# Side-chain substitutions in a minibinder against ribosomal protein bS6

The starting design was an 85-residue minibinder modelled against bS6, a protein of the small ribosomal subunit.

Target sequence: MRHYEVMVILDPDLEERAVSPLIETFLAVVRNGGGKVEKVDTWGRRRLSYEINKKPEGIYSVIDINATPDVVKELDRQLNLNESVLRTKVLRPETH

Starting binder sequence: GYIEIFATAPGETEPHSLRRARVAPSEITDAELRRRGRLAAQMFALEQPGKIKPGDPVTVTLYYTESDDESKIGENRKTYTFPIQ

Co-folded model of the target and the binder:
């Protein structure tokens, strides 16, 4: 089990009511693999500094998890395949 | 309270607002400000694939207030520089 921060930028054309169910599908990947979701920090809809796929906005979220590297790899795979995910990146928090 | 985080892209002079959030006053700690700044910097780089590379420094400036008066957000300032993962 290691701590990861998963950054996600979602398609701004998603209806607001669709955002939470989409995020929940990714949380389920973590939990089903034996991981734990510590926090979901939804930044909300904001204007991008630069357009992604000609979209001037994105829906930003950061998901704090504790999971095995294999579970995180599967989560990353599913995020990168989802058409509603414009950008994603798995971070490891700073350590000593 | 309120926090707003800014950064300036390479080659630009105007800062971009990366995040503006309402926060409880108890969340305004050195550790939480640094954490929010780090995540905002990483997100800023993620928006710009190819422009900001792993290892590149990103400097963020946080403006914040413990007050419920959002207009006071500029009363405090903190600056951090983070290497991009």
């Amino acid at each position: 089990m290691r701590h990861y921060e998963v950054m996600v930028i979602l398609d701004p054309d998603l209806e607001e009511r669709a955002v939470s169910p989409l995020i929940e599908t990714f949380l389920a990947v973590v939990r089903n693999g034996g991981g734990k979701v510590e926090k979901v920090d939804t930044w909300g809809r904001r204007r991008l500094s630069y357009e992604i796929n000609k979209k001037p906005e994105g829906i930003y979220s950061v998901i704090d998890i504790n999971a095995t590297p294999d579970v995180v790899k599967e989560l990353d795979r599913q995020l990168n395949l989802n058409e509603s995910v414009l950008r994603t990146k798995v971070l490891r928090p700073e350590t000593h | 309270g309120y926090i707003e985080i800014f950064a300036t892209a390479p080659g630009e002079t105007e800062p971009h607002s990366l995040r503006r959030a309402r926060v409880a006053p108890s969340e305004i700690t050195d550790a939480e400000l640094r954490r929010r700044g780090r995540l905002a910097a990483q997100m800023f780089a993620l928006e710009q694939p190819g422009k900001i590379k792993p290892g590149d420094p990103v400097t963020v400036t946080l403006y914040y207030t413990e007050s419920d008066d959002e207009s006071k957000i500029g009363e405090n300032r903190k600056t951090y520089t983070f290497p991009i993962q």

The binder's helix 1 lay across the target's sheet, where binder Leu39, Met43 and Leu46 covered a patch that included target Met7, Ile9, Trp43 and Val62. Strand 2 of the binder ran beside target Arg46, and the far end of the helix met the target loop from Leu48 to Tyr50. The binder's terminal Gln85 reached target Lys89, Leu91 and Arg92.

All structures and outcomes here were computed, with predicted interfaces compared in place of measurements. Each step made substitutions in the parent sequence, meaning the best design up to that point, and they were carried forward only if they improved on it.

## Helix 1 and the loop at position 12

Relative to the starting design, Glu12Lys + Arg38Asp seemed to disfavor complex formation in the model. Binder Glu12 had hydrogen-bonded to target Tyr50, and binder Arg38 had formed a salt bridge with target Glu5. Neither replacement kept a steady contact. Binder Arg35 took over the bridge to Glu5, apparently without making up for the two charge reversals.

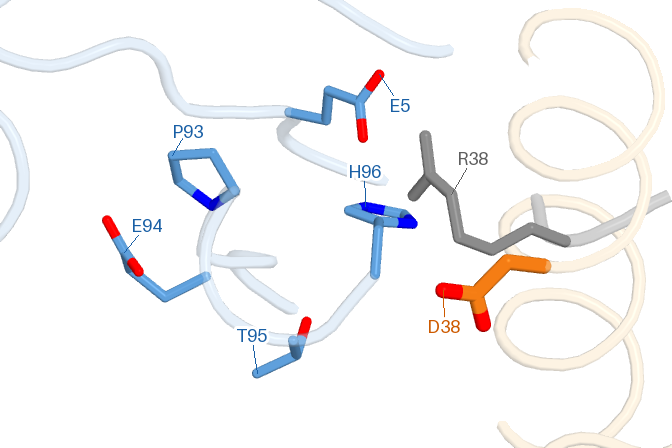
Arg38Asp is shown near target Glu5 and Glu94, with the old side chain in gray, the new one in orange and target residues in blue. Each close-up shows one of several predicted models, with close polar atoms joined by dashes; the text follows the consensus of the predictions, so the two can differ.

The predicted outcome of Phe44Leu + Glu47Gln for engagement of the target was an improvement. Binder Phe44 had rested against target Ser49, whereas leucine only grazed the loop. Binder Gln47 kept glutamate's hydrogen bonds to target Tyr60 and the Ser49 backbone and added one to the Tyr50 backbone. An amide can donate as well as accept hydrogen bonds, which may suit this loop, though the gain belonged to the pair. Both entered the parent sequence.

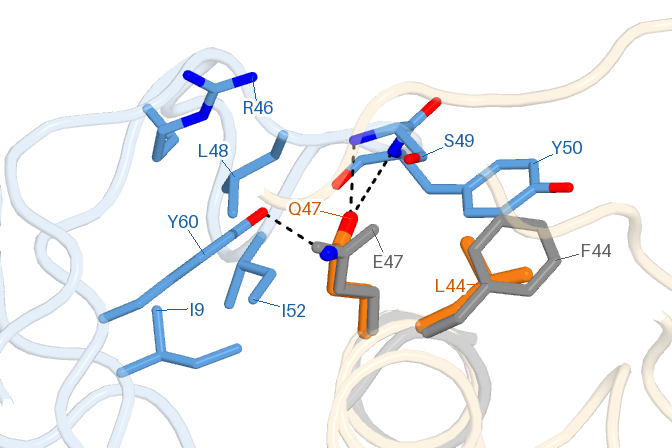
Glu47Gln and Phe44Leu are shown with target Leu48, Ser49, Tyr50 and Tyr60.

## Strand 2 beside target Asp41 and Trp43

With Arg19Tyr, predicted binding came out weaker than for the parent sequence. Binder Arg19 had lain against target Trp43 while forming a salt bridge with target Asp41. Tyrosine preserved the contact with the indole ring but had no charge to offer the aspartate. The hydrogen bond from binder Ser17's side chain to target Arg46 also disappeared.

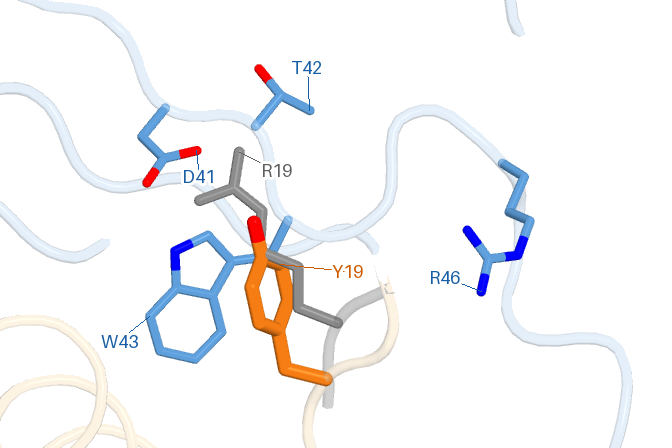
Arg19Tyr is shown with target Asp41, Trp43 and Arg46.

Glu12Asp + Arg19Lys was expected to weaken binding. Binder Lys19 retained both the bridge to target Asp41 and the contact with target Trp43, while the shorter Asp12 lost the hydrogen bond to target Tyr50. Either that loss or a poorer fit of lysine's amine, compared with arginine's flat guanidinium group, could have been responsible.

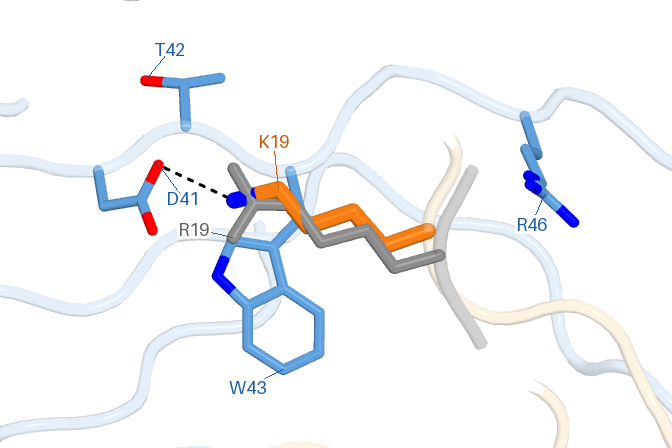
Arg19Lys is shown with target Asp41 and Trp43.

## Helix 1 over the target's sheet

Relative to the parent sequence, Arg35Leu + Leu39Gln seemed to leave predicted complex formation about the same. Leucine at binder position 35 removed a positive charge from beside target Lys39. Binder Gln39 still touched target Met7 and Trp43, but exchanged its contact with Val62 for a hydrogen bond to Glu5. Gains and losses may have cancelled, and neither substitution was kept.

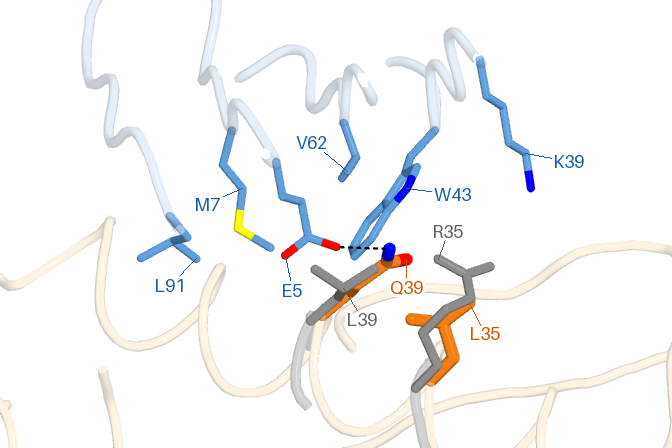
Leu39Gln and Arg35Leu are shown with target Glu5, Met7, Lys39, Trp43 and Val62.

For Arg38Asn + Gln42Glu, the computed outcome was better engagement of the target. Binder Asn38 gave up the salt bridge to target Glu5, which passed to binder Arg35. Binder Glu42 stayed against target Met7 and Leu91, as glutamine had, and its new charge paired with target Lys89. The two substitutions went into the parent sequence together.

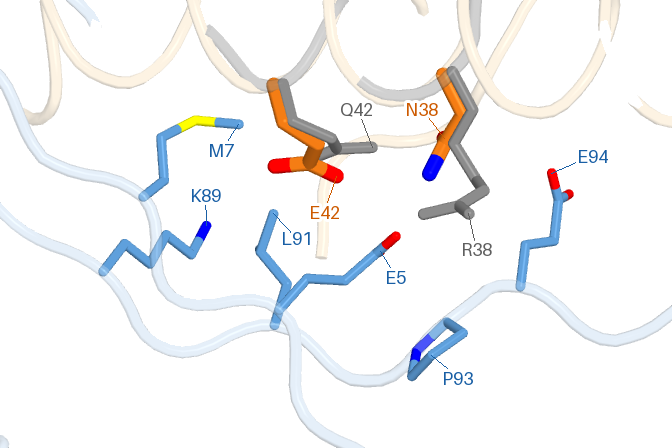
Gln42Glu and Arg38Asn are shown with target Glu5, Met7, Lys89, Leu91 and Glu94.

With Leu39Gln + Leu44Phe, modelled binding came out weaker than for the parent sequence. Binder Gln39 again hydrogen-bonded to target Glu5, but this time lost contact with target Trp43. Binder Leu44 had settled against target Tyr50, and the restored phenylalanine found no steady partner. Nonpolar contact thus thinned at both sites, a plausible source of the decline.

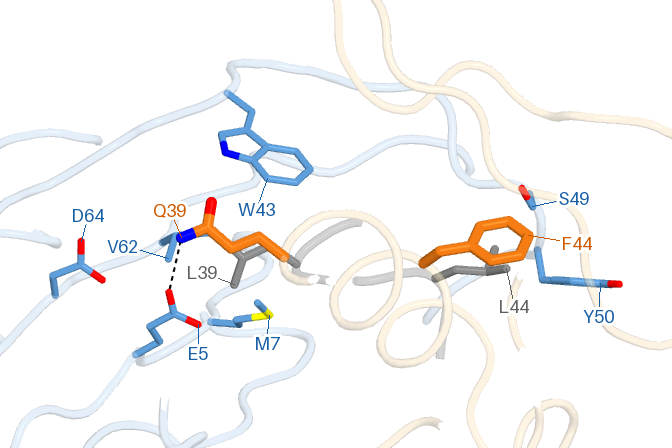
Leu39Gln and Leu44Phe are shown with target Glu5, Met7, Trp43 and Tyr50.

## The target's stretch from Asp41 to Tyr50

Arg19Gly + Ala40Arg was expected to weaken binding greatly. Glycine removed the side chain that had engaged target Asp41 and Trp43. Binder Arg40 reached Trp43, which alanine had scarcely met, but brought its charge close to target Arg46. The backbone hydrogen bond from binder Leu18 to Arg46 was lost too. An arginine on the helix apparently could not stand in for the one on the strand.

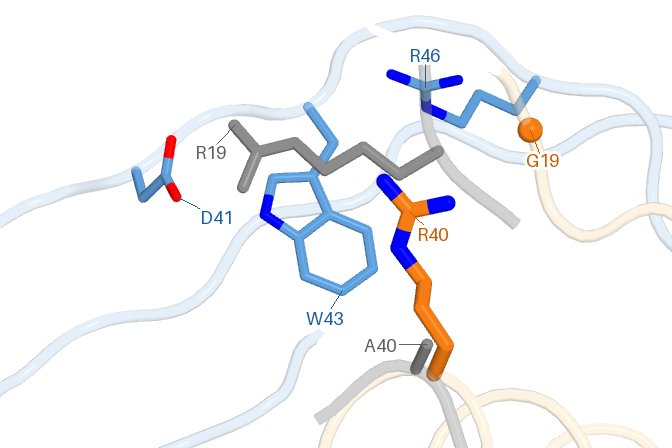
Arg19Gly and Ala40Arg are shown with target Asp41, Trp43 and Arg46.

Compared with the parent sequence, Leu39Gln + Gln47Glu seemed to disfavor the modelled complex. Binder Gln39 bonded to target Glu5 and remained against target Met7 and Trp43. Binder Glu47 hydrogen-bonded to target Ser49 and Tyr60 but lost glutamine's contacts with Tyr50, including the backbone bond. This fitted a preference for the amide at position 47, although Leu39Gln may have contributed.

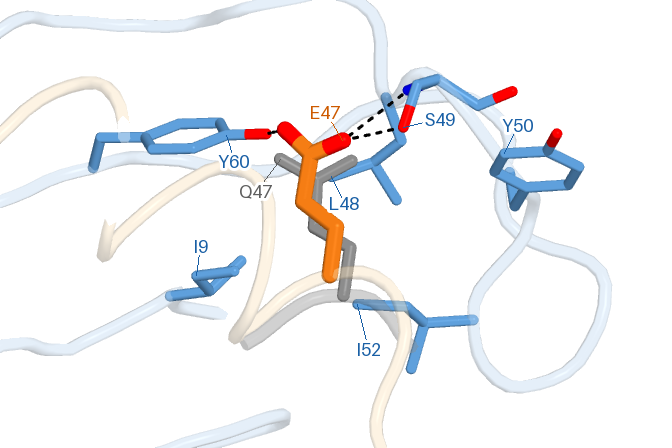
Gln47Glu is shown with target Leu48, Ser49, Tyr50 and Tyr60.

The predicted outcome of Arg19Leu + Gln47Lys for target engagement was a large loss. Binder Leu19 touched target Trp43 but could not pair with Asp41. Binder Lys47, whose amine cannot accept hydrogen bonds, made none of glutamine's bonds to the target loop or Tyr60. With both polar attachments gone, the binder sat differently on the target.

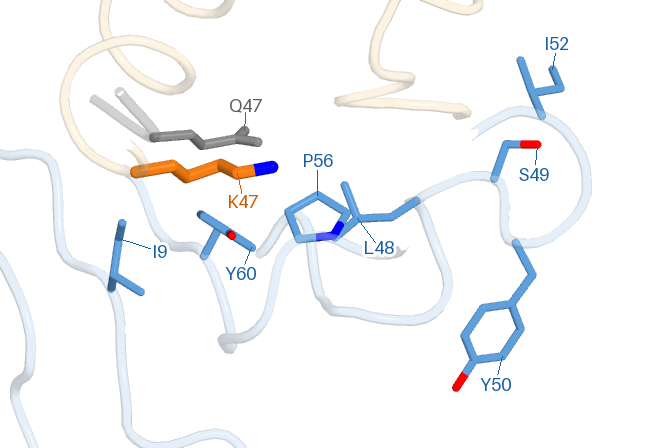
Gln47Lys is shown with target Ile9, Ser49, Tyr50, Pro56 and Tyr60.

With Gln48Tyr, computed binding came out weaker than for the parent sequence. Both side chains lay against target Tyr50 from the loop after the binder's helix, so the aromatic ring won no new partner. Farther away, binder Leu39 lost target Met7 and binder Leu46 gained target Lys89. These contacts did not clearly explain the result.

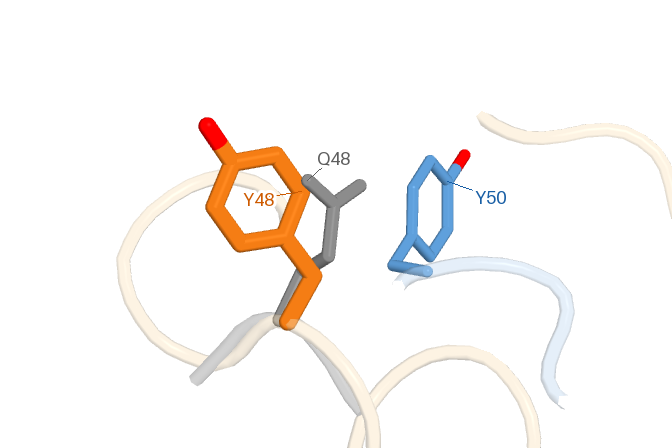
Gln48Tyr is shown beside target Tyr50.

Arg19Asp was expected to weaken binding sharply. Binder Asp19 still touched target Trp43, but its salt bridge was with target Arg46 instead of Asp41. Meanwhile, hydrogen bonds from binder Ser17 and Leu18 to Arg46 were lost. The acid probably disturbed the way the strand held that arginine, besides placing a like charge near Asp41.

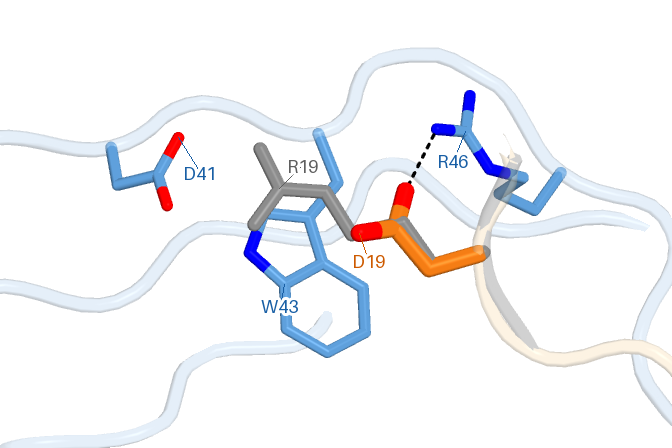
Arg19Asp is shown with target Asp41, Trp43 and Arg46.

## The target's stretch from Arg87 to Glu94

Relative to the parent sequence, Arg20Glu + Gln85Leu seemed to disfavor complex formation strongly in the model. Binder position 20 made only glancing contact with target Arg46 in either form. Binder Leu85 kept the backbone hydrogen bond to target Lys89, but lost glutamine's contact with Leu91 and its bond to the Arg92 backbone. The bridge from binder Arg34 to target Glu94 also went. The visible damage centered on the terminus, though the charge reversal could have mattered too.

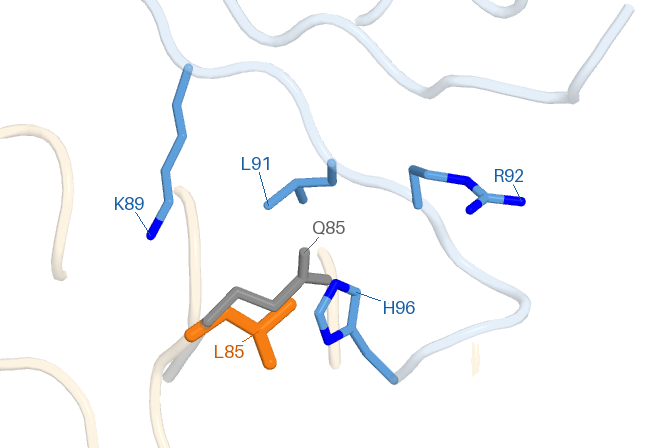
Gln85Leu is shown with target Lys89, Leu91 and Arg92.

For Pro49Glu, the predicted outcome was a large loss of engagement. Binder Pro49, just past the helix, had hardly reached target Arg87, whereas glutamate formed a salt bridge with it. Elsewhere, binder His16 lost contact with target Ser49, and binder Ser17 lost a hydrogen bond to target Arg46. Proline's rigid ring may have maintained a loop shape worth more than the new ion pair.

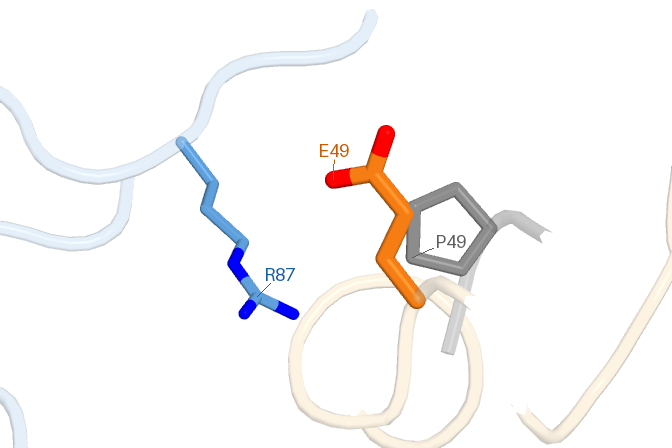
Pro49Glu is shown beside target Arg87.

With Arg19Pro + Glu42Gln, modelled binding came out far weaker than for the parent sequence. Binder Pro19 leaned on target Arg46 and abandoned both Asp41 and Trp43. Proline also lacks a backbone NH and tends to distort strands. Binder Gln42 stayed against target Met7 and Leu91 without the bridge to Lys89, so either substitution could have been costly.

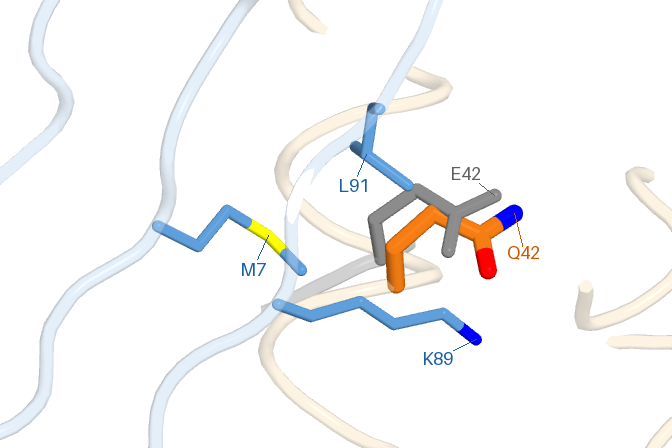
Glu42Gln is shown with target Met7, Lys89 and Leu91.

Asn38Arg was expected to improve binding, and it entered the parent sequence. Binder Asn38 had only skimmed target Glu94, while the longer, positive arginine lay against it and reclaimed the salt bridge to target Glu5. This reversion left Gln42Glu as the sole survivor of its pair, indicating that glutamate had supplied the earlier gain. Its bridge to target Lys89 was now absent, however, so a broader attraction to this basic part of the target may have been the reason.

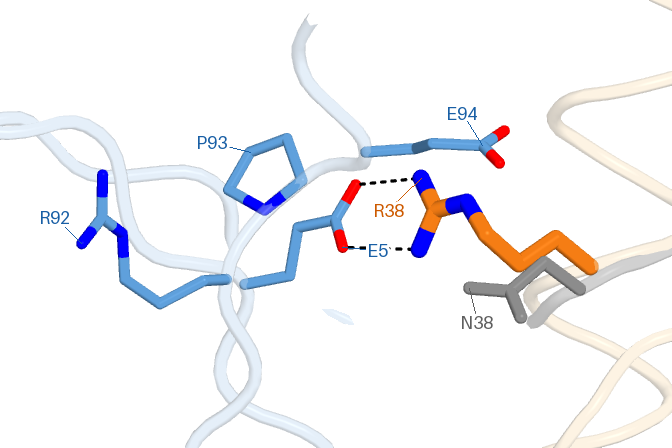
Asn38Arg is shown with target Glu5, Arg92, Pro93 and Glu94.

## Strand 2 and the neighbors of target Lys89

Against the parent sequence, Arg19Thr + Arg20Leu seemed to disfavor the predicted complex. Binder Thr19 touched target Trp43 but, being short and neutral, made no bridge to Asp41. Binder Leu20 remained as peripheral as arginine had been, and binder Leu18 lost contact with target Tyr60. The missing salt bridge was a likely contributor.

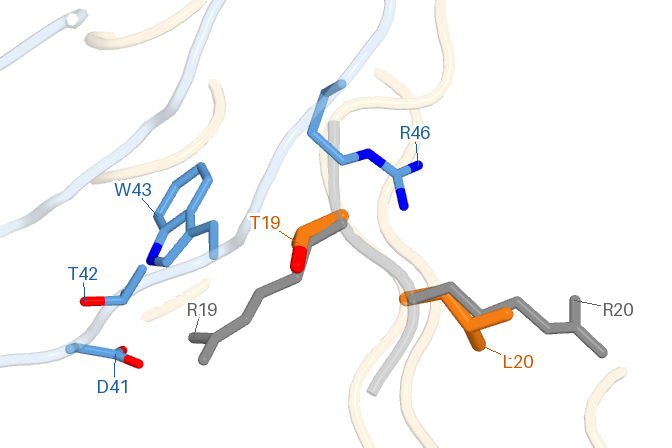
Arg19Thr and Arg20Leu are shown with target Asp41, Trp43 and Arg46.

The computed outcome of Leu18Ala + Leu46Ile for target engagement was a large loss. Binder Leu18 had rested on target Tyr60, which alanine could scarcely reach. Binder Ile46 kept leucine's contacts with target Met7, Ile9 and Arg87, traded Thr88 for Lys89, and gained a backbone hydrogen bond to Arg87. A gap at position 18, or a beta-branched side chain sitting poorly in the helix, may have outweighed those additions.

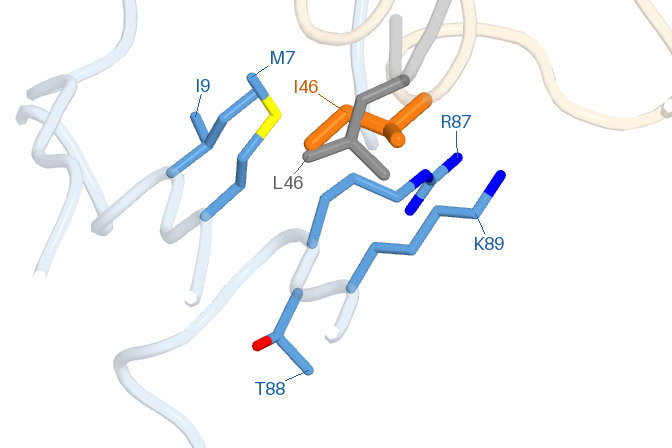
Leu46Ile is shown with target Met7, Ile9, Arg87, Thr88 and Lys89.

With Arg19Trp + Gln85Phe, predicted binding came out much weaker than for the parent sequence. Binder Trp19 lay against target Asp41 and Trp43 but supplied no salt bridge. Binder Phe85 kept the backbone bond to target Lys89 and met His96, giving up Leu91 and the bond to the Arg92 backbone. As with Leu85, the bridge from binder Arg34 to target Glu94 vanished. Aromatic bulk appeared to be a poor exchange for these polar interactions.

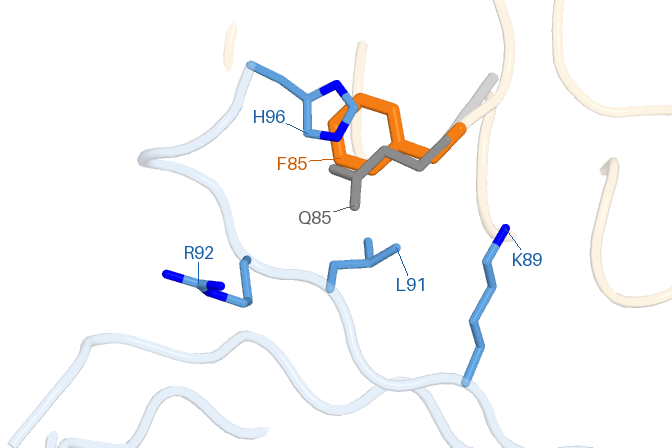
Gln85Phe is shown with target Lys89, Leu91, Arg92 and His96.

## The interface as a whole

The best design overall differed from the start by Gln42Glu + Phe44Leu + Glu47Gln. Its predicted binding was far better than the starting design's, and its interface was modelled with confidence.

Final binder sequence: GYIEIFATAPGETEPHSLRRARVAPSEITDAELRRRGRLAAEMLALQQPGKIKPGDPVTVTLYYTESDDESKIGENRKTYTFPIQ

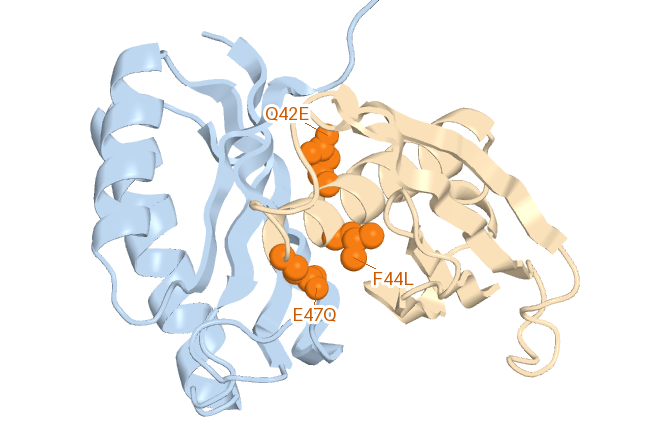
The final complex is shown with the target in pale blue, the binder in pale orange and the side chains that differ from the start as orange spheres.

The predictions favored a nonpolar center, with binder Leu39, Met43 and Leu46 over target Met7, Ile9 and Trp43, and binder Leu18 against target Tyr60. Met43 was never varied, and Gln39 was tolerated only alongside Leu35. Around this center, they favored arginine at binder position 19 for target Asp41 and Trp43, arginine at 38 for target Glu5 and Glu94, and glutamate at 42 near target Lys89.

At the edges, they favored Gln47 together with Leu44 at the target's Leu48 to Tyr50 loop, Glu12 for target Tyr50, and Gln85 for the backbone of target Arg92, although these preferences rested on paired substitutions. They argued against replacing binder Arg19, putting tyrosine at 48 or using a hydrophobic residue at 85. They also disfavored new salt bridges, such as those from binder Asp19 and Glu49, that came at the expense of strand 2's hydrogen bonds to target Arg46.